# Interface mutations in a minibinder against RNA 2',3'-cyclic phosphodiesterase

Target, an RNA 2',3'-cyclic phosphodiesterase from Bacillales: MSNLSHYFIAIPLNHALKDYFSIWQDSLKEQLPYKQWPHKEDLHITLKFLGPVEPNKLNDLINKLKGIEQLKEFELTVGTIGTFGNPLKPRVLWAGVEKTDELVVLHNQVEECAERVGFAKENREYRPHITLAKKWAEGRNNGSLAGIKNSYNDQRKLYVKEVVIYQIFPSKSPKYEIIQSYHLA

Starting binder, 67 residues: MTERERRREELYRAYHEAVRAQMRAFRELVDARVAAGEETEDALAFDDVLFDIHDDLYEVLQRALRQ

The two are predicted to dock like this:
Amino acid sequence: MSNLSHYFIAIPLNHALKDYFSIWQDSLKEQLPYKQWPHKEDLHITLKFLGPVEPNKLNDLINKLKGIEQLKEFELTVGTIGTFGNPLKPRVLWAGVEKTDELVVLHNQVEECAERVGFAKENREYRPHITLAKKWAEGRNNGSLAGIKNSYNDQRKLYVKEVVIYQIFPSKSPKYEIIQSYHLA
Amino acid sequence: MTERERRREELYRAYHEAVRAQMRAFRELVDARVAAGEETEDALAFDDVLFDIHDDLYEVLQRALRQ
Repeated sequence: MSNLSHYFIAIPLNHALKDYFSIWQDSLKEQLPYKQWPHKEDLHITLKFLGPVEPNKLNDLINKLKGIEQLKEFELTVGTIGTFGNPLKPRVLWAGVEKTDELVVLHNQVEECAERVGFAKENREYRPHITLAKKWAEGRNNGSLAGIKNSYNDQRKLYVKEVVIYQIFPSKSPKYEIIQSYHLA
Repeated sequence: MTERERRREELYRAYHEAVRAQMRAFRELVDARVAAGEETEDALAFDDVLFDIHDDLYEVLQRALRQ
């Protein structure tokens, strides 16, 4: 029985940042009614979601993405706390990601490589972030998020050295497995 | 290949095409709202919504197949 596997392209966090943000998640679970808190090993910065991919198309993408290895390593800042969604019950809680010129170039190259293989190009503005929690369960934000943003305002450096293709295993925890890595110059 | 195996592969193909069609429709809807000046919070959470949709549908399929 054959079904298609699902994939996405991302910047993985290093071990230190996974531990760092997992401490945030553990504390915030006690304060915020989110249904889902990604496993620390699954924390990442998404570059492109792919969905179900045919094996031959995946191989073509893997080969085309090698071109990003010409881009140099770069640094960006991660942190503070932000949200997406209705301010009274925000869908997503995230750690911020600095949108450097180098990150924009990397994202554009990923989009271009994927388009040449036949994936739809994203036309929306890229909004890099690290999802810490999602799916607000119930109740309203009574101002607790403002206090949380004040308490979780620390920032860290991420040296972007690697881009990966993750395979998704939704019944596992952690649920993402690296099937291909690319190392920046 | 048996007729049962062939029908199963056709069902998987139809399922994956439906997932891709839903992704396109969601993207087009959000793009249209943004173009009209209605950049909603759902548009800001676009990638996370795509992950949710795929996780939910993919998990249901895996359970139906007794994975």

The target site spans strands bearing His6, Phe8, Phe49, Phe84 and Tyr176, and loops bearing charged residues such as Glu122, Arg124, Arg127 and Lys175. The binder has two helices joined by a loop. No candidate has been made or assayed; all structures and outcomes are computed.

Each candidate is built on and compared with the template, the best design so far. The first template is the starting binder, which has no reliable placement on the target.

## Positions along the binder's two helices

The E41L candidate is predicted to bind about as tightly as the template. Replacing an acid with a hydrophobic side chain on helix 2 leaves the pose uncertain, and the mutation is not kept.

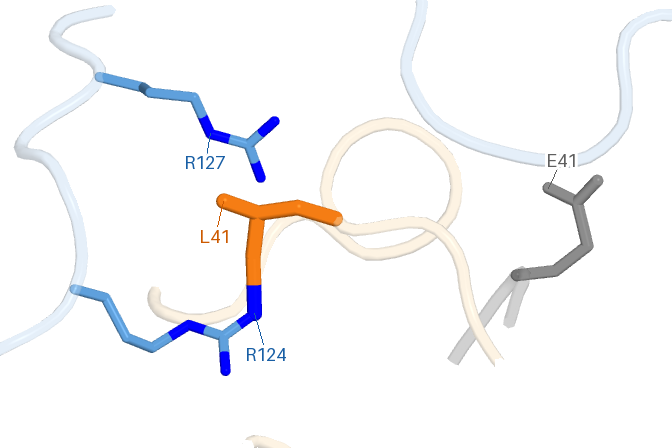
E41L near target Arg124 and Arg127, with the old binder laid onto the new pose, the old side chain gray, the new one orange and target residues blue. Dashes in these pictures mark polar contacts in a single prediction; the text goes by what most predictions agree on, which may be fewer bonds.

For R8L, the computed verdict is an equivalent binder. Removing this positive charge from helix 1 does not settle the pose, so Arg8 stays.

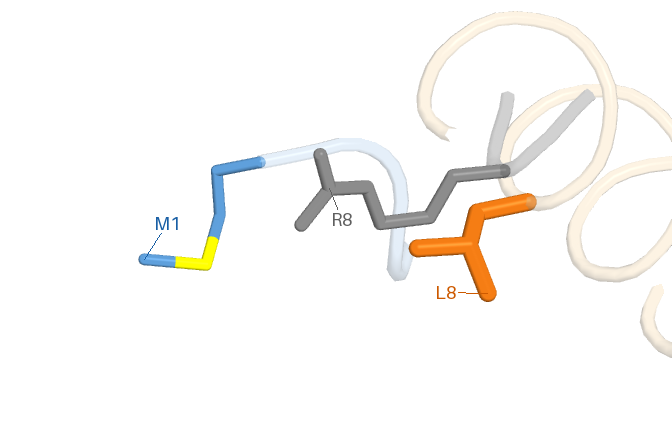
R8L with target Met1.

D55W is predicted to weaken the interaction. A bulky ring replaces a small acid on helix 2, but neither design is placed well enough for contacts to explain the loss.

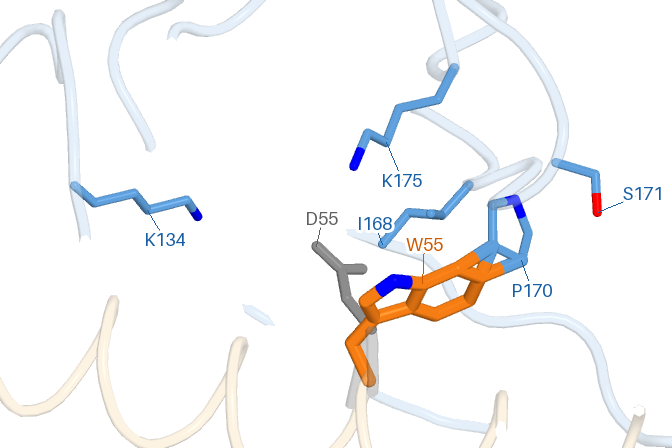
D55W with target Lys134, Ile168, Pro170, Ser171 and Lys175.

In the modelled complex, L44A binds as favorably as the template. Shortening this helix 2 side chain leaves the placement unresolved and the template unchanged.

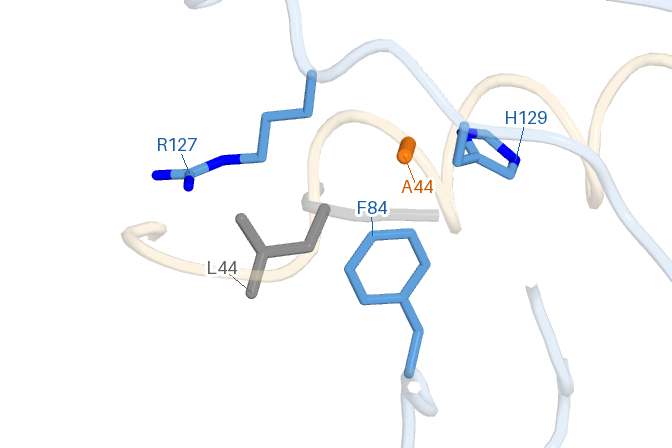
L44A with target Phe84, Arg127 and His129, the old binder overlaid on the new pose.

E41N is expected to leave the binder about as able to bind. Like leucine at this position, the neutral amide yields no dependable pose and is set aside.

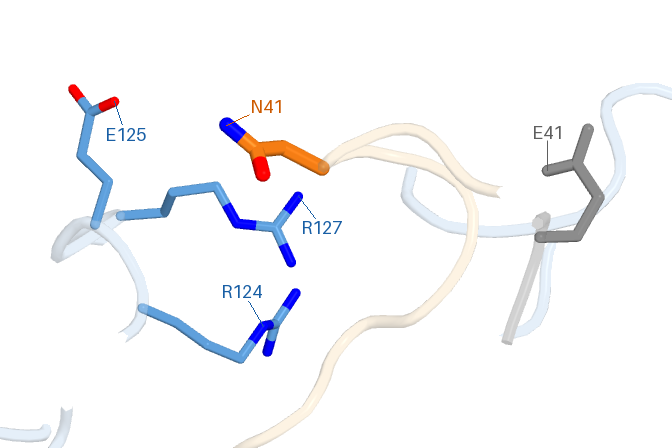
E41N with target Arg124, Glu125 and Arg127, the old binder overlaid on the new pose.

The L44Q candidate is predicted to bind far more tightly than the template. A defined pose emerges, in which Gln44 rests against target Phe84 and hydrogen-bonds to the backbone of target Gly85. Neither leucine nor alanine has a side chain able to make that bond, which suggests that the amide helps locate helix 2. This candidate becomes the template.

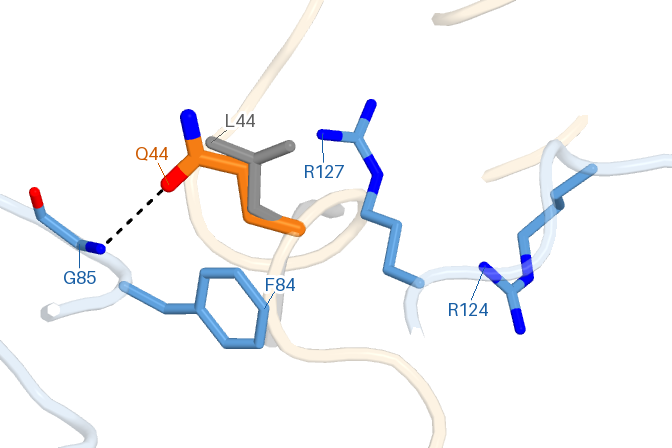
L44Q with target Phe84, Gly85, Arg124 and Arg127.

## Helix 2 and the connecting loop

For H54Q, the predicted result is an impaired binder. His54 on helix 2 hydrogen-bonds to target His6 and packs against target His6, Phe49, Ile168 and Pro170. Glutamine keeps only the Phe49 contact, and several helix 1 contacts rearrange. The flat ring probably fills this space better than a flexible amide, and His54 is retained.

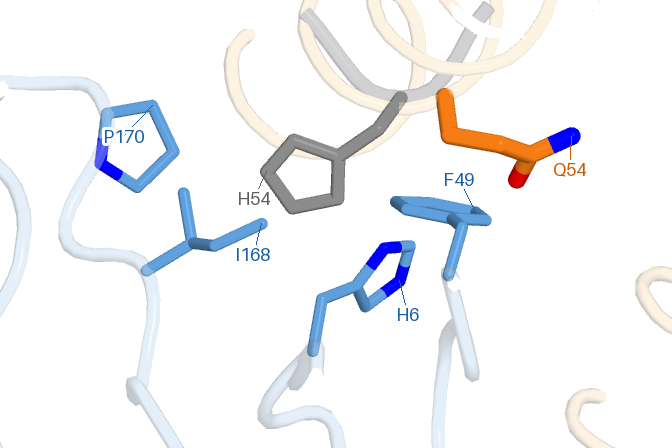
H54Q with target His6, Phe49, Ile168 and Pro170.

E39V weakens the computed interaction. Glu39, in the binder's loop, forms a salt bridge with target Arg127, whereas valine makes no lasting contact. A new hydrogen bond from binder Glu9 to the backbone of target Met1 apparently does not repay the lost charge pair.

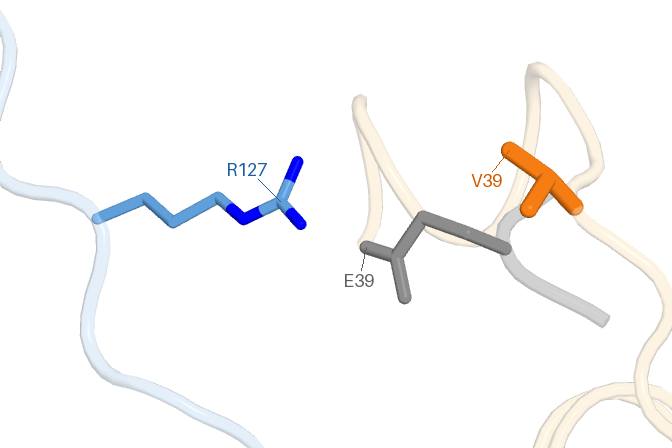
E39V with target Arg127.

When modelled with the target, F51L binds far less favorably than the template. Phe51 on helix 2 nestles among target Phe8, Thr46, Phe49 and Tyr176, of which leucine reaches only Phe49. Despite added contacts from binder Tyr12 and Asp47, the smaller aliphatic side chain seems unable to replace a ring in this aromatic pocket.

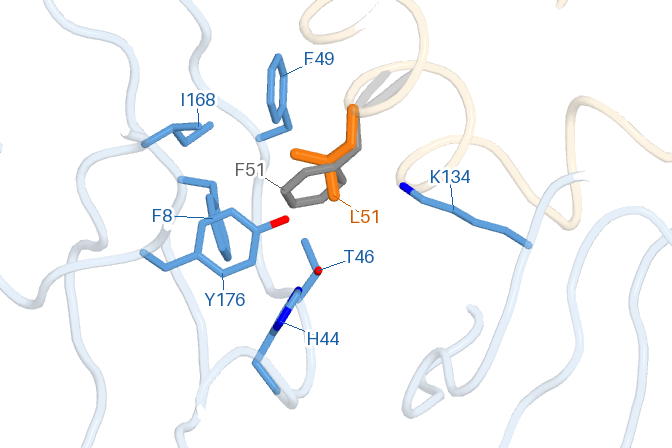
F51L with target Phe8, Thr46, Phe49 and Tyr176.

A45Y is expected to leave the binder less able to bind. Ala45 on helix 2 touches target Phe84. Tyrosine also reaches target Gly85, Arg91 and Val92, but binder Val49 loses its contact with that arginine. The ring may crowd a spot suited to a small residue, so touching more of the target need not improve the fit.

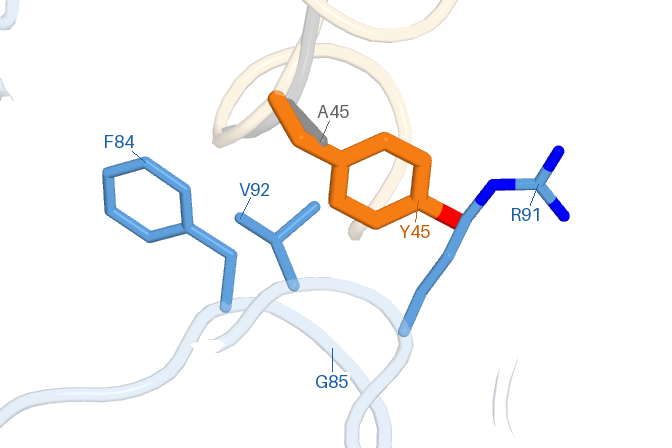
A45Y with target Phe84, Gly85, Arg91 and Val92.

The D52P candidate is predicted to bind far less tightly than the template. Asp52 forms salt bridges with target Arg91 and Lys134 and lies against target Lys135. With proline, the pose becomes uncertain. The mutation removes the charge and probably distorts helix 2, and these effects cannot be separated here.

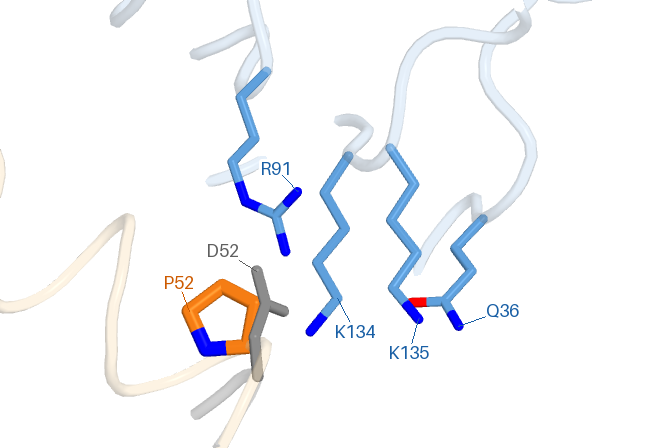
D52P with target Gln36, Arg91, Lys134 and Lys135.

## The surface around target Phe49 and Pro52

For R20F with F51L, the computed verdict is a severely impaired binder. Arg20 on helix 1 touches target Pro52 and pairs with target Glu54. Phenylalanine keeps the proline contact and adds target Leu4, but loses the salt bridge. Leu51 again retains only target Phe49. Because F51L alone carries a large penalty, the effect of R20F remains unclear.

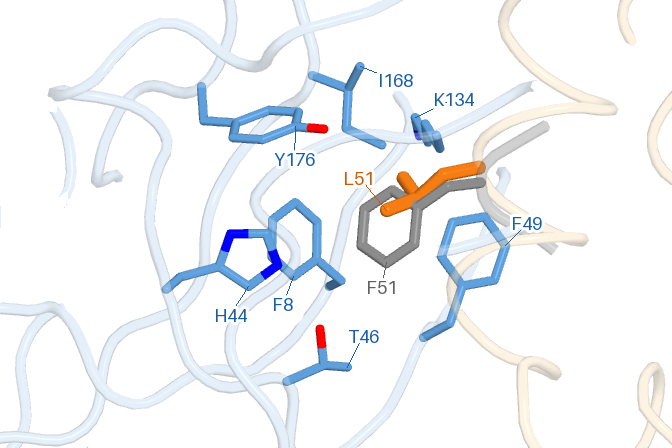
F51L in the double mutant, with target Phe8, Thr46, Phe49 and Tyr176.

Together, R20W and M23W greatly weaken the predicted interaction. Position 20 exchanges target Pro52 and Glu54 for target Phe119. Met23, also on helix 1, contacts target Phe49 and Gly51, while Trp23 keeps only the former. Binder Val19 and Leu50 lose contacts too, and those of Tyr15 shift. The large rings may displace helix 1, though neither can be blamed individually. The template still carries only L44Q.

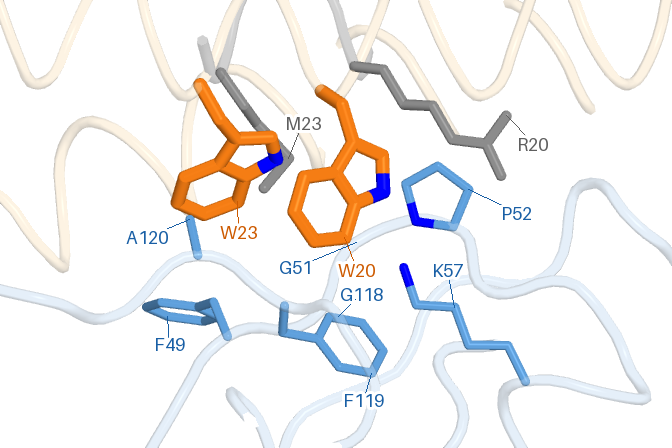
R20W and M23W with target Phe49, Gly51, Pro52 and Phe119.

## The start of helix 2 and the target loops

In the modelled complex, E41S binds far less favorably than the template. Glu41 lies against target Gly85 and hydrogen-bonds to the backbone of target Asn86. Serine keeps the packing but seems too short for the bond, while binder Asp48 gains contact with target His129. E41L and E41N may have been neutral because the starting binder had no settled interface to lose.

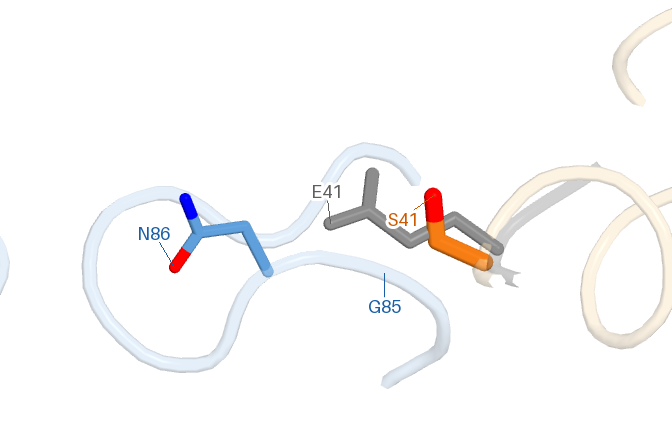
E41S with target Gly85 and Asn86.

F46Y is expected to leave the binder better able to bind. Phe46 rests against target Glu122 and Arg124, and tyrosine preserves both contacts while adding a hydrogen bond to the glutamate. Binder Asp47 also gains contact with target Thr46. The hydroxyl plausibly suits this charged surface at no cost in packing, and F46Y joins the template.

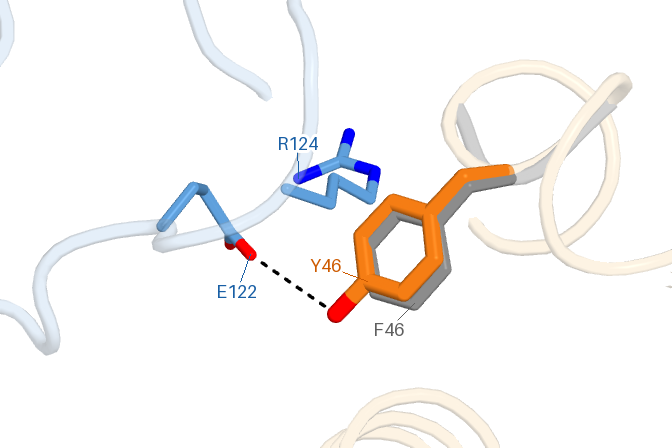
F46Y with target Glu122 and Arg124.

## The target strands and their rim

The candidate combining H16N and F51H is predicted to bind about as tightly as the template. On helix 1, Asn16 reproduces the packing of His16 against target Leu4 and Pro52 and its hydrogen bond to target His6. His51 still touches target Phe8 and Phe49, and meets target Tyr176 through a hydrogen bond in place of packing. Set beside F51L, this suggests that a flat ring matters at position 51, although the paired mutations could offset each other. Neither is kept.

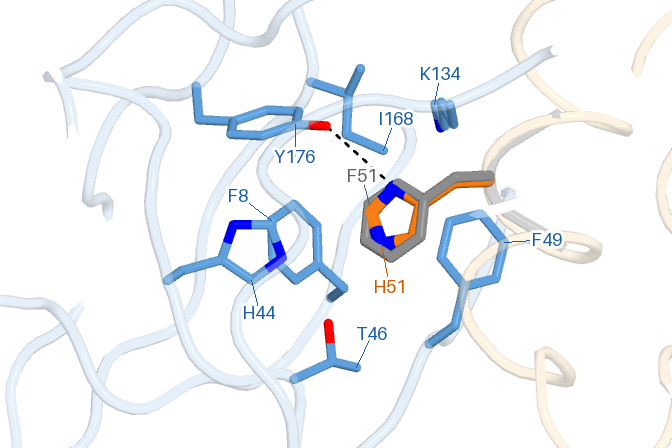
F51H with target Phe8, Phe49 and Tyr176.

For D55Y, the predicted result is a greatly impaired binder. Asp55 forms a salt bridge with target Lys175, and with tyrosine the binder can no longer be placed reliably. Together with the earlier D55W result, this points to a preference for a small acid over a bulky ring.

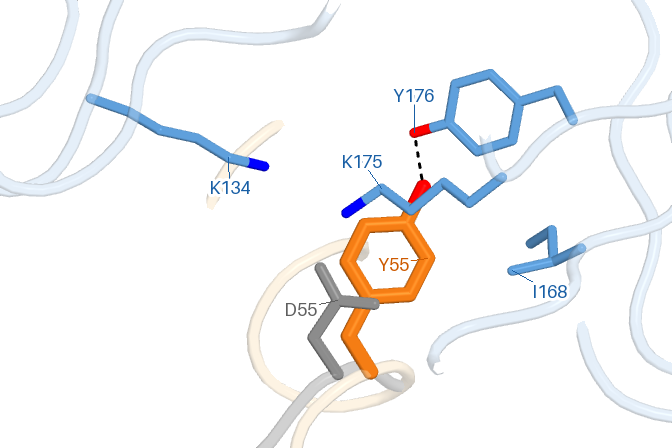
D55Y with target Lys134, Ile168, Lys175 and Tyr176.

Y15F and A43V together strengthen the computed interaction. Phe15 on helix 1 lies against target His6, as tyrosine does. On helix 2, the backbone hydrogen bond from Ala43 to target Arg127 gives way to a glancing contact from valine. Elsewhere, binder Glu41 gains a salt bridge with target Arg91, and Phe51 replaces Asp47 against target Thr46. Binder His54 loses its hydrogen bond to target His6 and its contact with target Phe49. The local changes do not explain the gain, which may reflect a small repositioning and cannot be credited to either mutation alone. Both are carried forward.

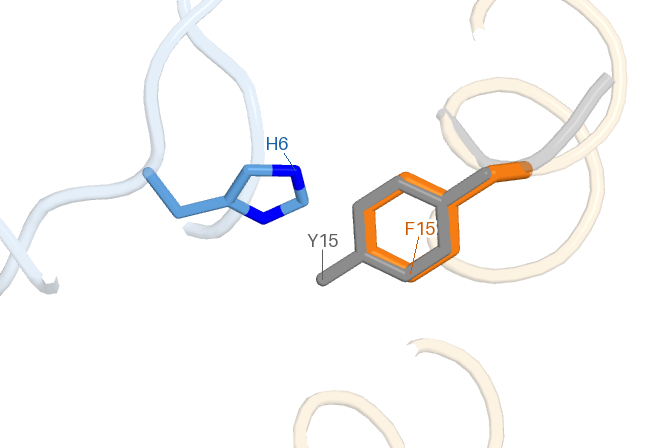
Y15F with target His6.

## The interface as a whole

The best design carries Y15F, A43V, L44Q and F46Y. It has a confidently modelled interface and is predicted to bind far better than the starting binder.

Final sequence: MTERERRREELYRAFHEAVRAQMRAFRELVDARVAAGEETEDVQAYDDVLFDIHDDLYEVLQRALRQ

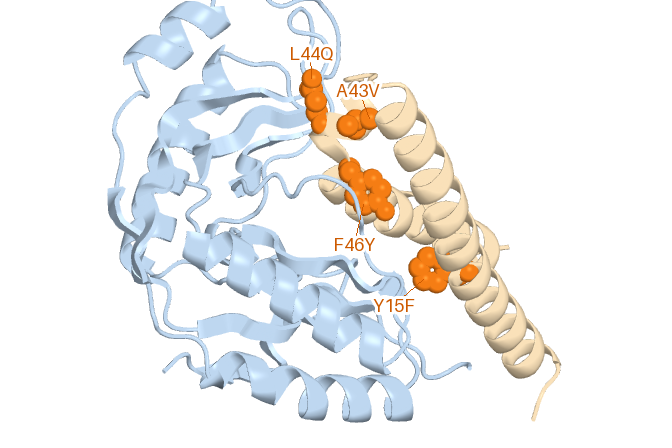
The final complex, with the target pale blue, the binder pale orange and side chains that differ from the start shown as orange spheres.

The predictions favor a binder that lays rings against the target's strands and surrounds them with matched polar groups. On helix 2, position 51 needs a flat ring for the pocket of target Phe8, Phe49 and Tyr176, supported by histidine at 54. Glutamine suits position 44, where it reaches the target backbone, while a small residue suits 45 and tyrosine suits 46. Helix 1 adds packing through Phe15, His16, Val19 and Met23.

Around this core, the models favor complementary charge. Binder Glu39, Glu41, Asp52 and Asp55 pair with target arginines and lysines, as do the unvaried Asp47 and Asp56. Binder Arg20 and Arg27 meet target Glu54 and Glu122, respectively. The predictions argue against removing the acids at 39, 41, 52 or 55, placing leucine at 51 or proline within helix 2, and adding bulky rings at 45, at 55, or at 20 and 23 together.